The target was a response regulator from Skermanella.

Target sequence: MRILIVEDDPLVALALRLYLTELGHTVVSTAADTNRVLQLADDGLEADLALVDLHLARGSCGIEAAVQLRYLSGIASVFLTSDAEGAHTARHAAIGCLIKPICGSRLAAALTALDTFVQGRIPHHIPDGLEVFPAAMSAACSTPLHRDGQSN

Starting binder sequence: DSYEEKKEEIKKLVFEKFDDLIELYDNDPDFKKKFKKLAKEIIEKFKDDFDNKNEIFMLLATFFLARAFEKDLPIDAFVEFMKILEEVLEEQ

The two are predicted to dock like this:
């Protein structure tokens, strides 16, 4: 998948980039705050998924970033957090969350399931450490329009 | 090529000594100190073989990543290793 990282800690963002690249994904960009997310959306960034830190620093909010990506760019988000309750309060902004701690094997399985959801399908099973929100199940704006090639 | 030989030597040291430390990651309160000592030893041995700190940082991070995947470590553990490595490079 083409993946956007939304993370304010540059070492965490680098670690995620290295993990995603090792798993065969492409990191298309990183954003440390919601202002950068807006710039990327305005520039027409294309990505299949955003990995969004729920808790950003300096007055930025992961929930706001996920909302912006969904409505400005049509990019589905998944939260990466240890705060499952905070992620649940924001379940309308994302298709799911990855609950820390996450190892490489769990990240790989989660991304395979998330790729299925992004394609407008339902995976055979939901791996440990991935929580799926109702928006993923009602899928991708309720109809798989991109499957019909109407938006290619 | 002497550069590729140095990279292979660093990889071998990381793979040998990091495996010993990884057994201690969650069980030894001195893990951070021991890992920092390992990072200093490698950097001191090879610092003159690289033009800048960013090059040796990325090389070590790549080798630690390979071990983190092999041992299926949490991403947060790998981030901690990279933070320690950055601290060592800043102390030179």
């Amino acid at each position: 998948m083409r993946i956007l990282i939304v993370e304010d800690d540059p070492l965490v963002a680098l670690a995620l980039r290295l993990y995603l690249t090792e798993l065969g994904h492409t990191v298309v960009s990183t954003a440390a705050d919601t202002n950068r997310v807006l710039q990327l959306a305005d520039d027409g960034l294309e990505a299949d998924l955003a990995l969004v830190d729920l808790h950003l620093a300096r007055g930025s909010c992961g929930i706001e970033a996920a909302v912006q990506l969904r409505y400005l760019s049509g990019i589905a988000s998944v939260f990466l957090t240890s705060d499952a309750e905070g992620a649940h309060t924001a379940r309308h902004a994302a298709i799911g969350c990855l609950i820390k701690p996450i190892c490489g094997s769990r990240l790989a399985a989660a991304l395979t399931a998330l790729d299925t959801f992004v394609q407008g399908r339902i995976p055979h099973h939901i791996p440990d450490g991935l929580e799926v929100f109702p928006a993923a199940m009602s899928a991708a704006c309720s109809t798989p329009l991109h499957r019909d090639g109407q938006s290619n | 090529d002497s550069y590729e030989e140095k990279k292979e030597e660093i990889k071998k040291l990381v793979f040998e000594k990091f495996d010993d430390l990884i057994e201690l990651y969650d069980n030894d309160p001195d893990f951070k100190k021991k890992f920092k000592k390992l990072a200093k030893e490698i950097i001191e041995k090879f610092k003159d073989d690289f033009d800048n700190k960013n090059e040796i940082f990325m090389l070590l991070a790549t080798f630690f990543l390979a071990r983190a995947f092999e041992k299926d470590l949490p991403i947060d553990a790998f981030v901690e290793f990279m933070k320690i490595l950055e601290e060592v490079l800043e102390e030179q």

All structures and changes in binding described here were predicted by computation rather than measured.

## Variant 1: K83Y

Binder K83, in helix 4, formed a salt bridge with target D9 and lay against target L11. With K83Y, computed binding was essentially unchanged, and the starting design remained the parent. The tyrosine hydrogen-bonded to D9 and still touched L11, suggesting that a neutral donor could stand in for the charge.

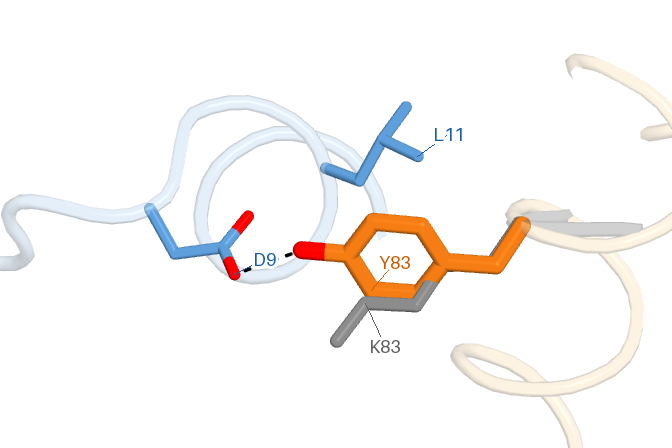
K83Y with target D9 and L11, showing the old side chain in gray, the new one in orange and target residues in blue. Here and below, any dashes link polar atoms that lie close in one sampled model; a bond that most other predictions lack is treated as absent in the text.

## Variant 2: I75W+D76W

Two neighbours in binder helix 4 became tryptophan. I75 had rested against target L16 and Y19 and shared a backbone hydrogen bond with target I102, while D76 only grazed target K100. The predicted effect was strongly negative. No reliable binding pose emerged, possibly because the bulky rings could not be accommodated, although this pair alone could not show which was responsible.

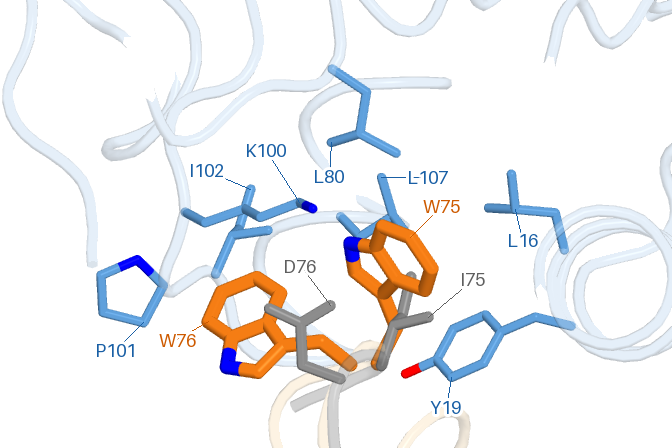
I75W+D76W, with target residues including L16, Y19, K100 and I102.

## Variant 3: D76E

Binder D76, at the edge of contact with target K100, was lengthened by one methylene group. The variant came out level with the parent in the prediction and was not kept. E76 reached target K100 and P101 and hydrogen-bonded to the backbone of target I102, while binder I75 lost contact with target L16. The gains and the loss may have offset each other.

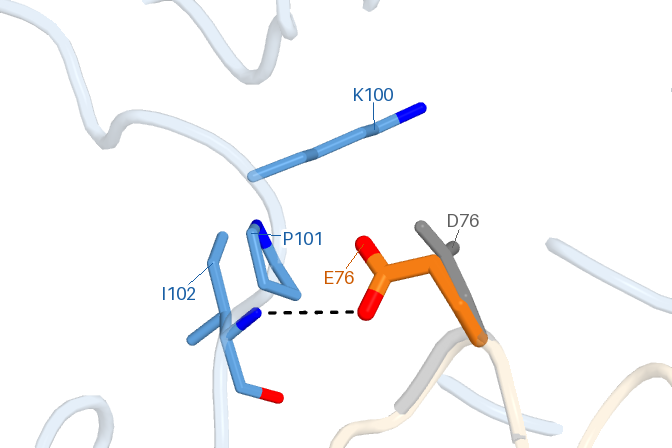
D76E beside target K100, P101 and I102.

## Variant 4: I75W

Tryptophan was introduced alone at binder I75, the residue adjoining target L16, Y19 and the I102 backbone. Computed binding went down sharply, and the binder could not be placed with confidence. This mutation was therefore sufficient for a loss like that of variant 2. The indole was probably too large for a site where the two backbones approached closely.

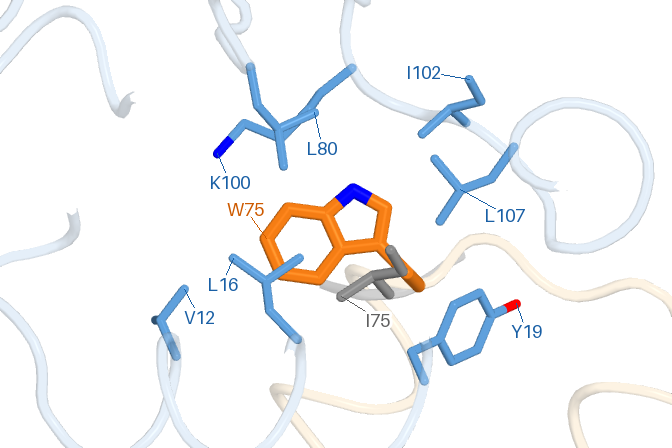
I75W among target residues including V12, L16, Y19 and I102.

## Variant 5: F57Y

F57Y added a hydroxyl to a ring in binder helix 3 that leaned on target L14. The variant was expected to be a much weaker binder. Y57 made no persistent target contact, binder M58 lost L14, and binder F78 lost target L18 and Y19. Binder D72 gained a hydrogen bond to the target G104 backbone, and binder V79 reached target L11. The polar group may have suited the leucine surface poorly and shifted the whole binder.

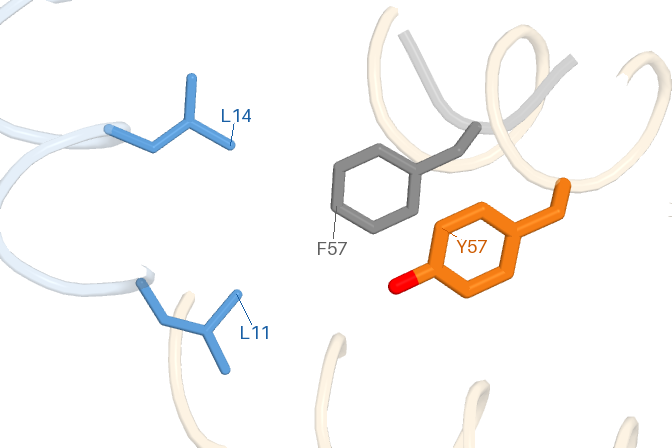
F57Y with target L11 and L14.

## Variant 6: F57L

The same binder phenylalanine, in contact with target L14, was replaced by leucine. The modelled interaction became weaker, though by less than with tyrosine. L57 had no stable partner, binder M58 and M82 both lost L14, and binder F78 lost target Y19. The contacts gained in variant 5 appeared again. Hydrophobicity alone seemed insufficient here, perhaps because leucine lacked the reach of the ring.

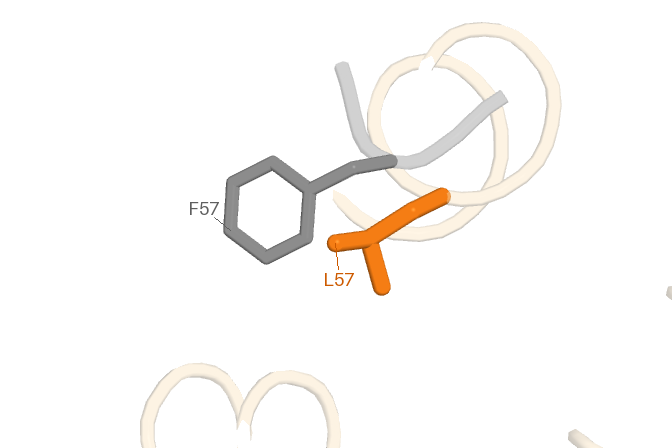
F57L, with the parent overlaid on the new pose and no target residue near enough to be drawn.

## Variant 7: M82A+E86F

In binder helix 4, M82 covered target L11, L14 and A15, and E86 touched L11. M82A+E86F came out behind in the prediction. A82 retained only L11, F86 found no lasting contact, and binder F78 lost target Y19. Shortening the methionine plausibly uncovered a hydrophobic patch that the new ring did not fill, but the two effects were not separated.

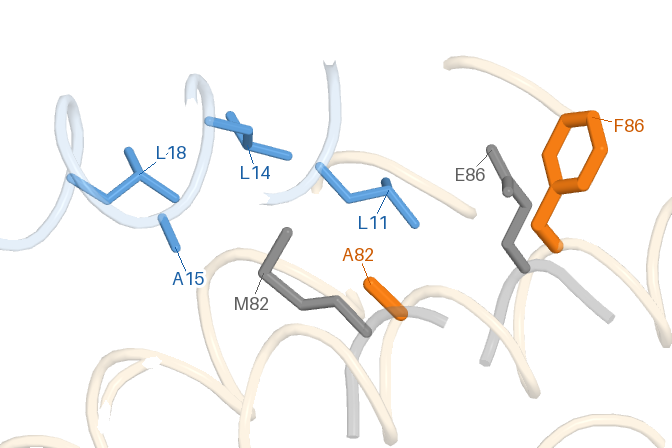
M82A+E86F with target L11, L14, A15 and L18.

## Variant 8: M82F

A rigid aromatic ring replaced the flexible binder M82 opposite target L11, L14 and A15. The predicted effect was large and negative. F82 kept L11 and L14 but not A15, while binder M58 separated from L14 and binder F78 from target L18 and Y19. Despite added contacts at binder D72 and V79, the ring appeared to wedge its neighbours away from the target helix.

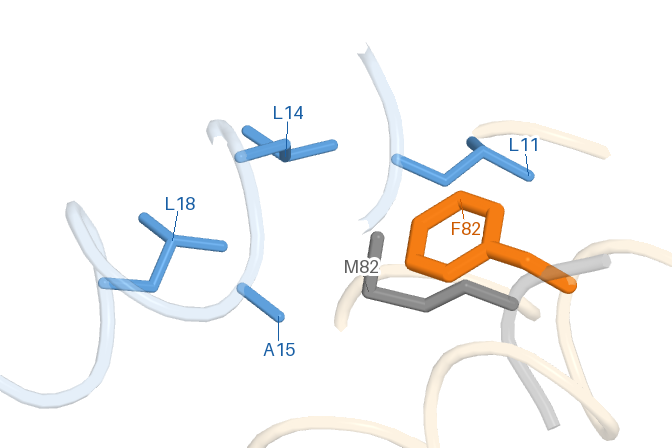
M82F facing target L11, L14, A15 and L18.

## Variant 9: M82L

Binder M82, which spanned target L11, L14 and A15, was changed to leucine. Computed binding went up, and this variant became the parent. L82 touched L14 and A15, and no new contact appeared to explain the gain. A compact, branched side chain may have fitted the patch without crowding it, while giving up less flexibility than methionine on binding.

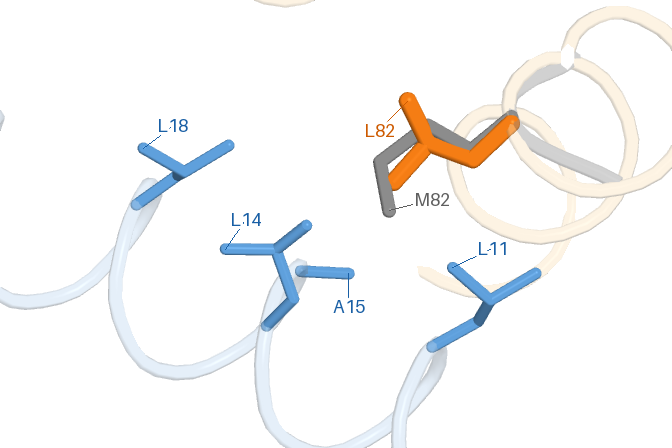
M82L facing target L11, L14, A15 and L18.

## Variant 10: L65D+D76S

In the new parent, binder L65 in helix 3 lay against target L18 and Y19, and binder D76 formed a salt bridge with target K100. L65D+D76S came out ahead in the prediction, and both mutations were carried forward with M82L.

D65 touched target L18 and E22, bringing like charges together, and S76 had no consistent contact. Binder I75 gained target A15 and binder V79 gained target L11, whereas binder K83 lost its salt bridge to target D9 and binder E86 left L11. These contacts did not readily explain the result. Closer hydrophobic seating of helix 4 may have outweighed the electrostatic costs, but neither mutation could be credited individually.

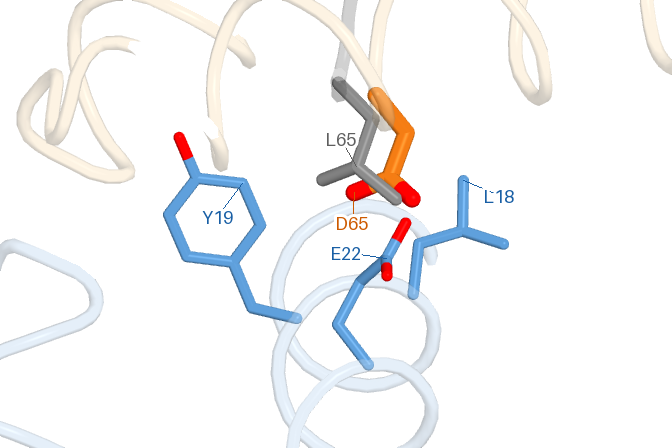
L65D with target L18, Y19 and E22.

## Variant 11: A61D+F69D

Aspartate replaced two residues of binder helix 3: A61, which brushed target L18, and F69, which nestled against target Y19, E22, L23 and G104. The modelled interaction became far weaker, and the parent was retained. The complex had no dependable arrangement. Burying carboxylates against leucines and near the acidic E22 was probably costly, as was removing the ring, though each mutation's share was unknown.

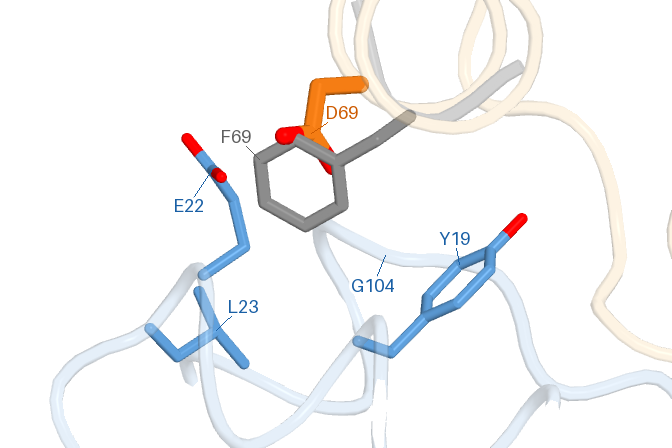
F69D with target Y19, E22, L23 and G104.

## Variant 12: L82R

Binder L82, which in this parent contacted target L11, L14 and A15, was mutated to arginine. Computed binding dropped steeply. R82 touched only L11, and binder F57 and M58 both lost L14, although binder F78 gained it. The long, charged side chain was likely incompatible with this nonpolar patch and disturbed the packing around it.

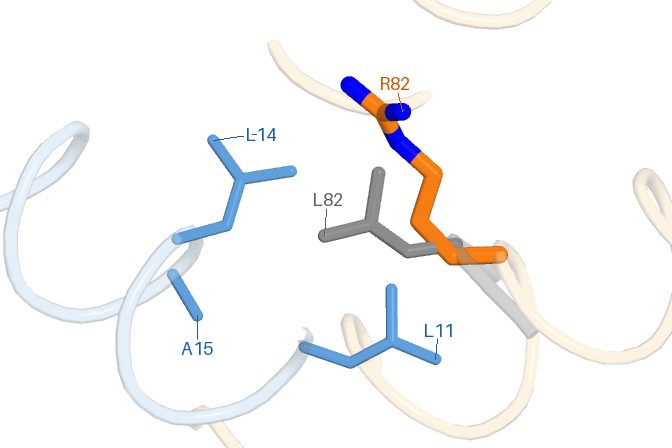
L82R beside target L11, L14 and A15.

## Variant 13: L73F+I75Q

Binder L73, in the loop before helix 4, hydrogen-bonded through its backbone to target Y19. Binder I75 sat among target A15, L16, Y19 and I102, with its backbone bonded to that of I102. L73F+I75Q fell far behind the parent in the prediction, and its pose was uncertain. A polar amide in the hydrophobic site was a plausible cause, but distortion of the loop by F73 could not be excluded.

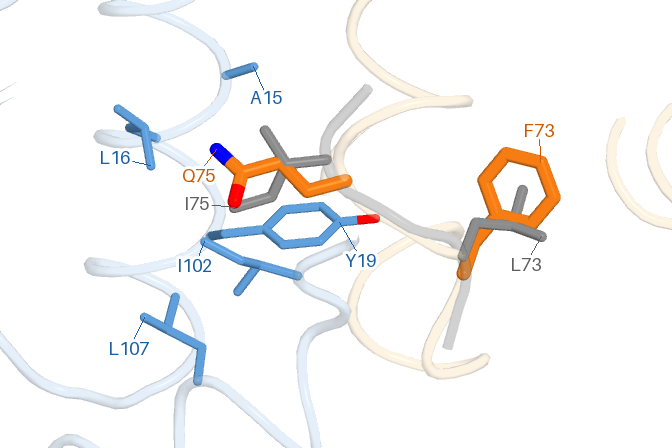
L73F+I75Q overlaid on the parent's pose, with target A15, L16, Y19, I102 and L107.

## Variant 14: D72L+L82F

Binder loop residue D72 touched target C103 and S105 and hydrogen-bonded to the S105 side chain and the backbones of target G104 and S105. Binder L82 covered target L11, L14 and A15. D72L+L82F was expected to be a far weaker binder, and no trustworthy pose was obtained. Leucine could not reproduce the carboxylate's hydrogen bonds at the start of the target helix. However, F82 had already been unfavorable in variant 8, so the cost of D72L remained unresolved.

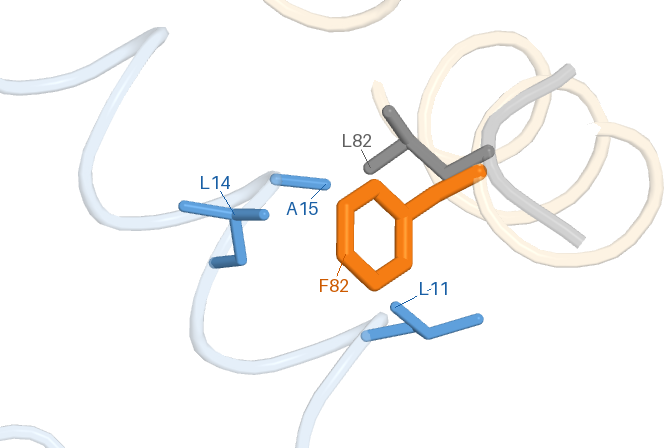
L82F, with the variant overlaid on the parent's pose beside target L11, L14 and A15.

## Variant 15: F57H+D65L

Binder F57, against target L14, became histidine, and binder D65, beside target L18 and E22, reverted to leucine. The predicted effect was strongly negative, and neither mutation was kept. H57 made no sustained contact. L65 again touched target L18 and Y19, but binder I75 lost target A15 and L16, and binder L82 lost target L11. The polar ring may have loosened the L14 patch, in line with the other F57 replacements, although the reversion could also have contributed.

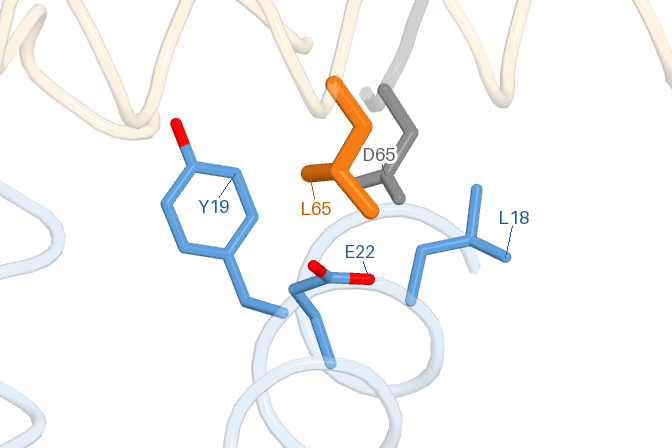
D65L with target L18, Y19 and E22.

## Final design and target preferences

The best design was variant 10, which carried L65D+D76S+M82L. It was expected to be a stronger binder than the starting design, and its interface was modelled with confidence.

Final binder sequence: DSYEEKKEEIKKLVFEKFDDLIELYDNDPDFKKKFKKLAKEIIEKFKDDFDNKNEIFMLLATFFDARAFEKDLPISAFVEFLKILEEVLEEQ

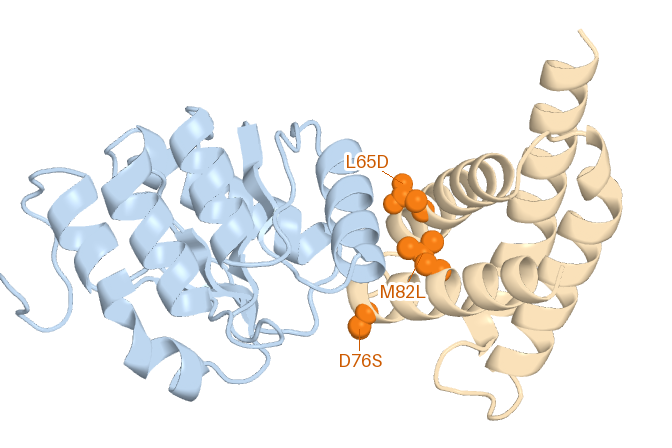
The final complex, with the target in pale blue, the binder in pale orange and side chains that differ from the start as orange spheres.

The predictions favored closely sized nonpolar side chains along the target helix from L11 to L23. Leucine was the preferred residue tried at binder position 82, ahead of methionine and far ahead of phenylalanine or arginine. At binder position 57, phenylalanine suited target L14 better than leucine or tyrosine. Binder I75, between that helix and target I102, did not tolerate tryptophan. Binder M58, F69, F78 and V79 completed the hydrophobic face, although none was tested alone.

Polar contacts in the final model centred on the binder loop and its flanks. Binder D72 engaged target G104 and S105, while the binder backbone hydrogen-bonded to target Y19 and I102. Salt bridges from binder positions 76 and 83 appeared dispensable, and binder D65 was supported only in combination with S76.

Overall, the predictions favored a binder that kept aromatic F57 and F69, medium-sized aliphatic residues at 75 and 82, and a hydrogen-bond acceptor at 72, with the evidence at 69 and 72 limited to paired mutations. They disfavored extra bulk at 75 or 82 and polar or charged groups within the central hydrophobic patch.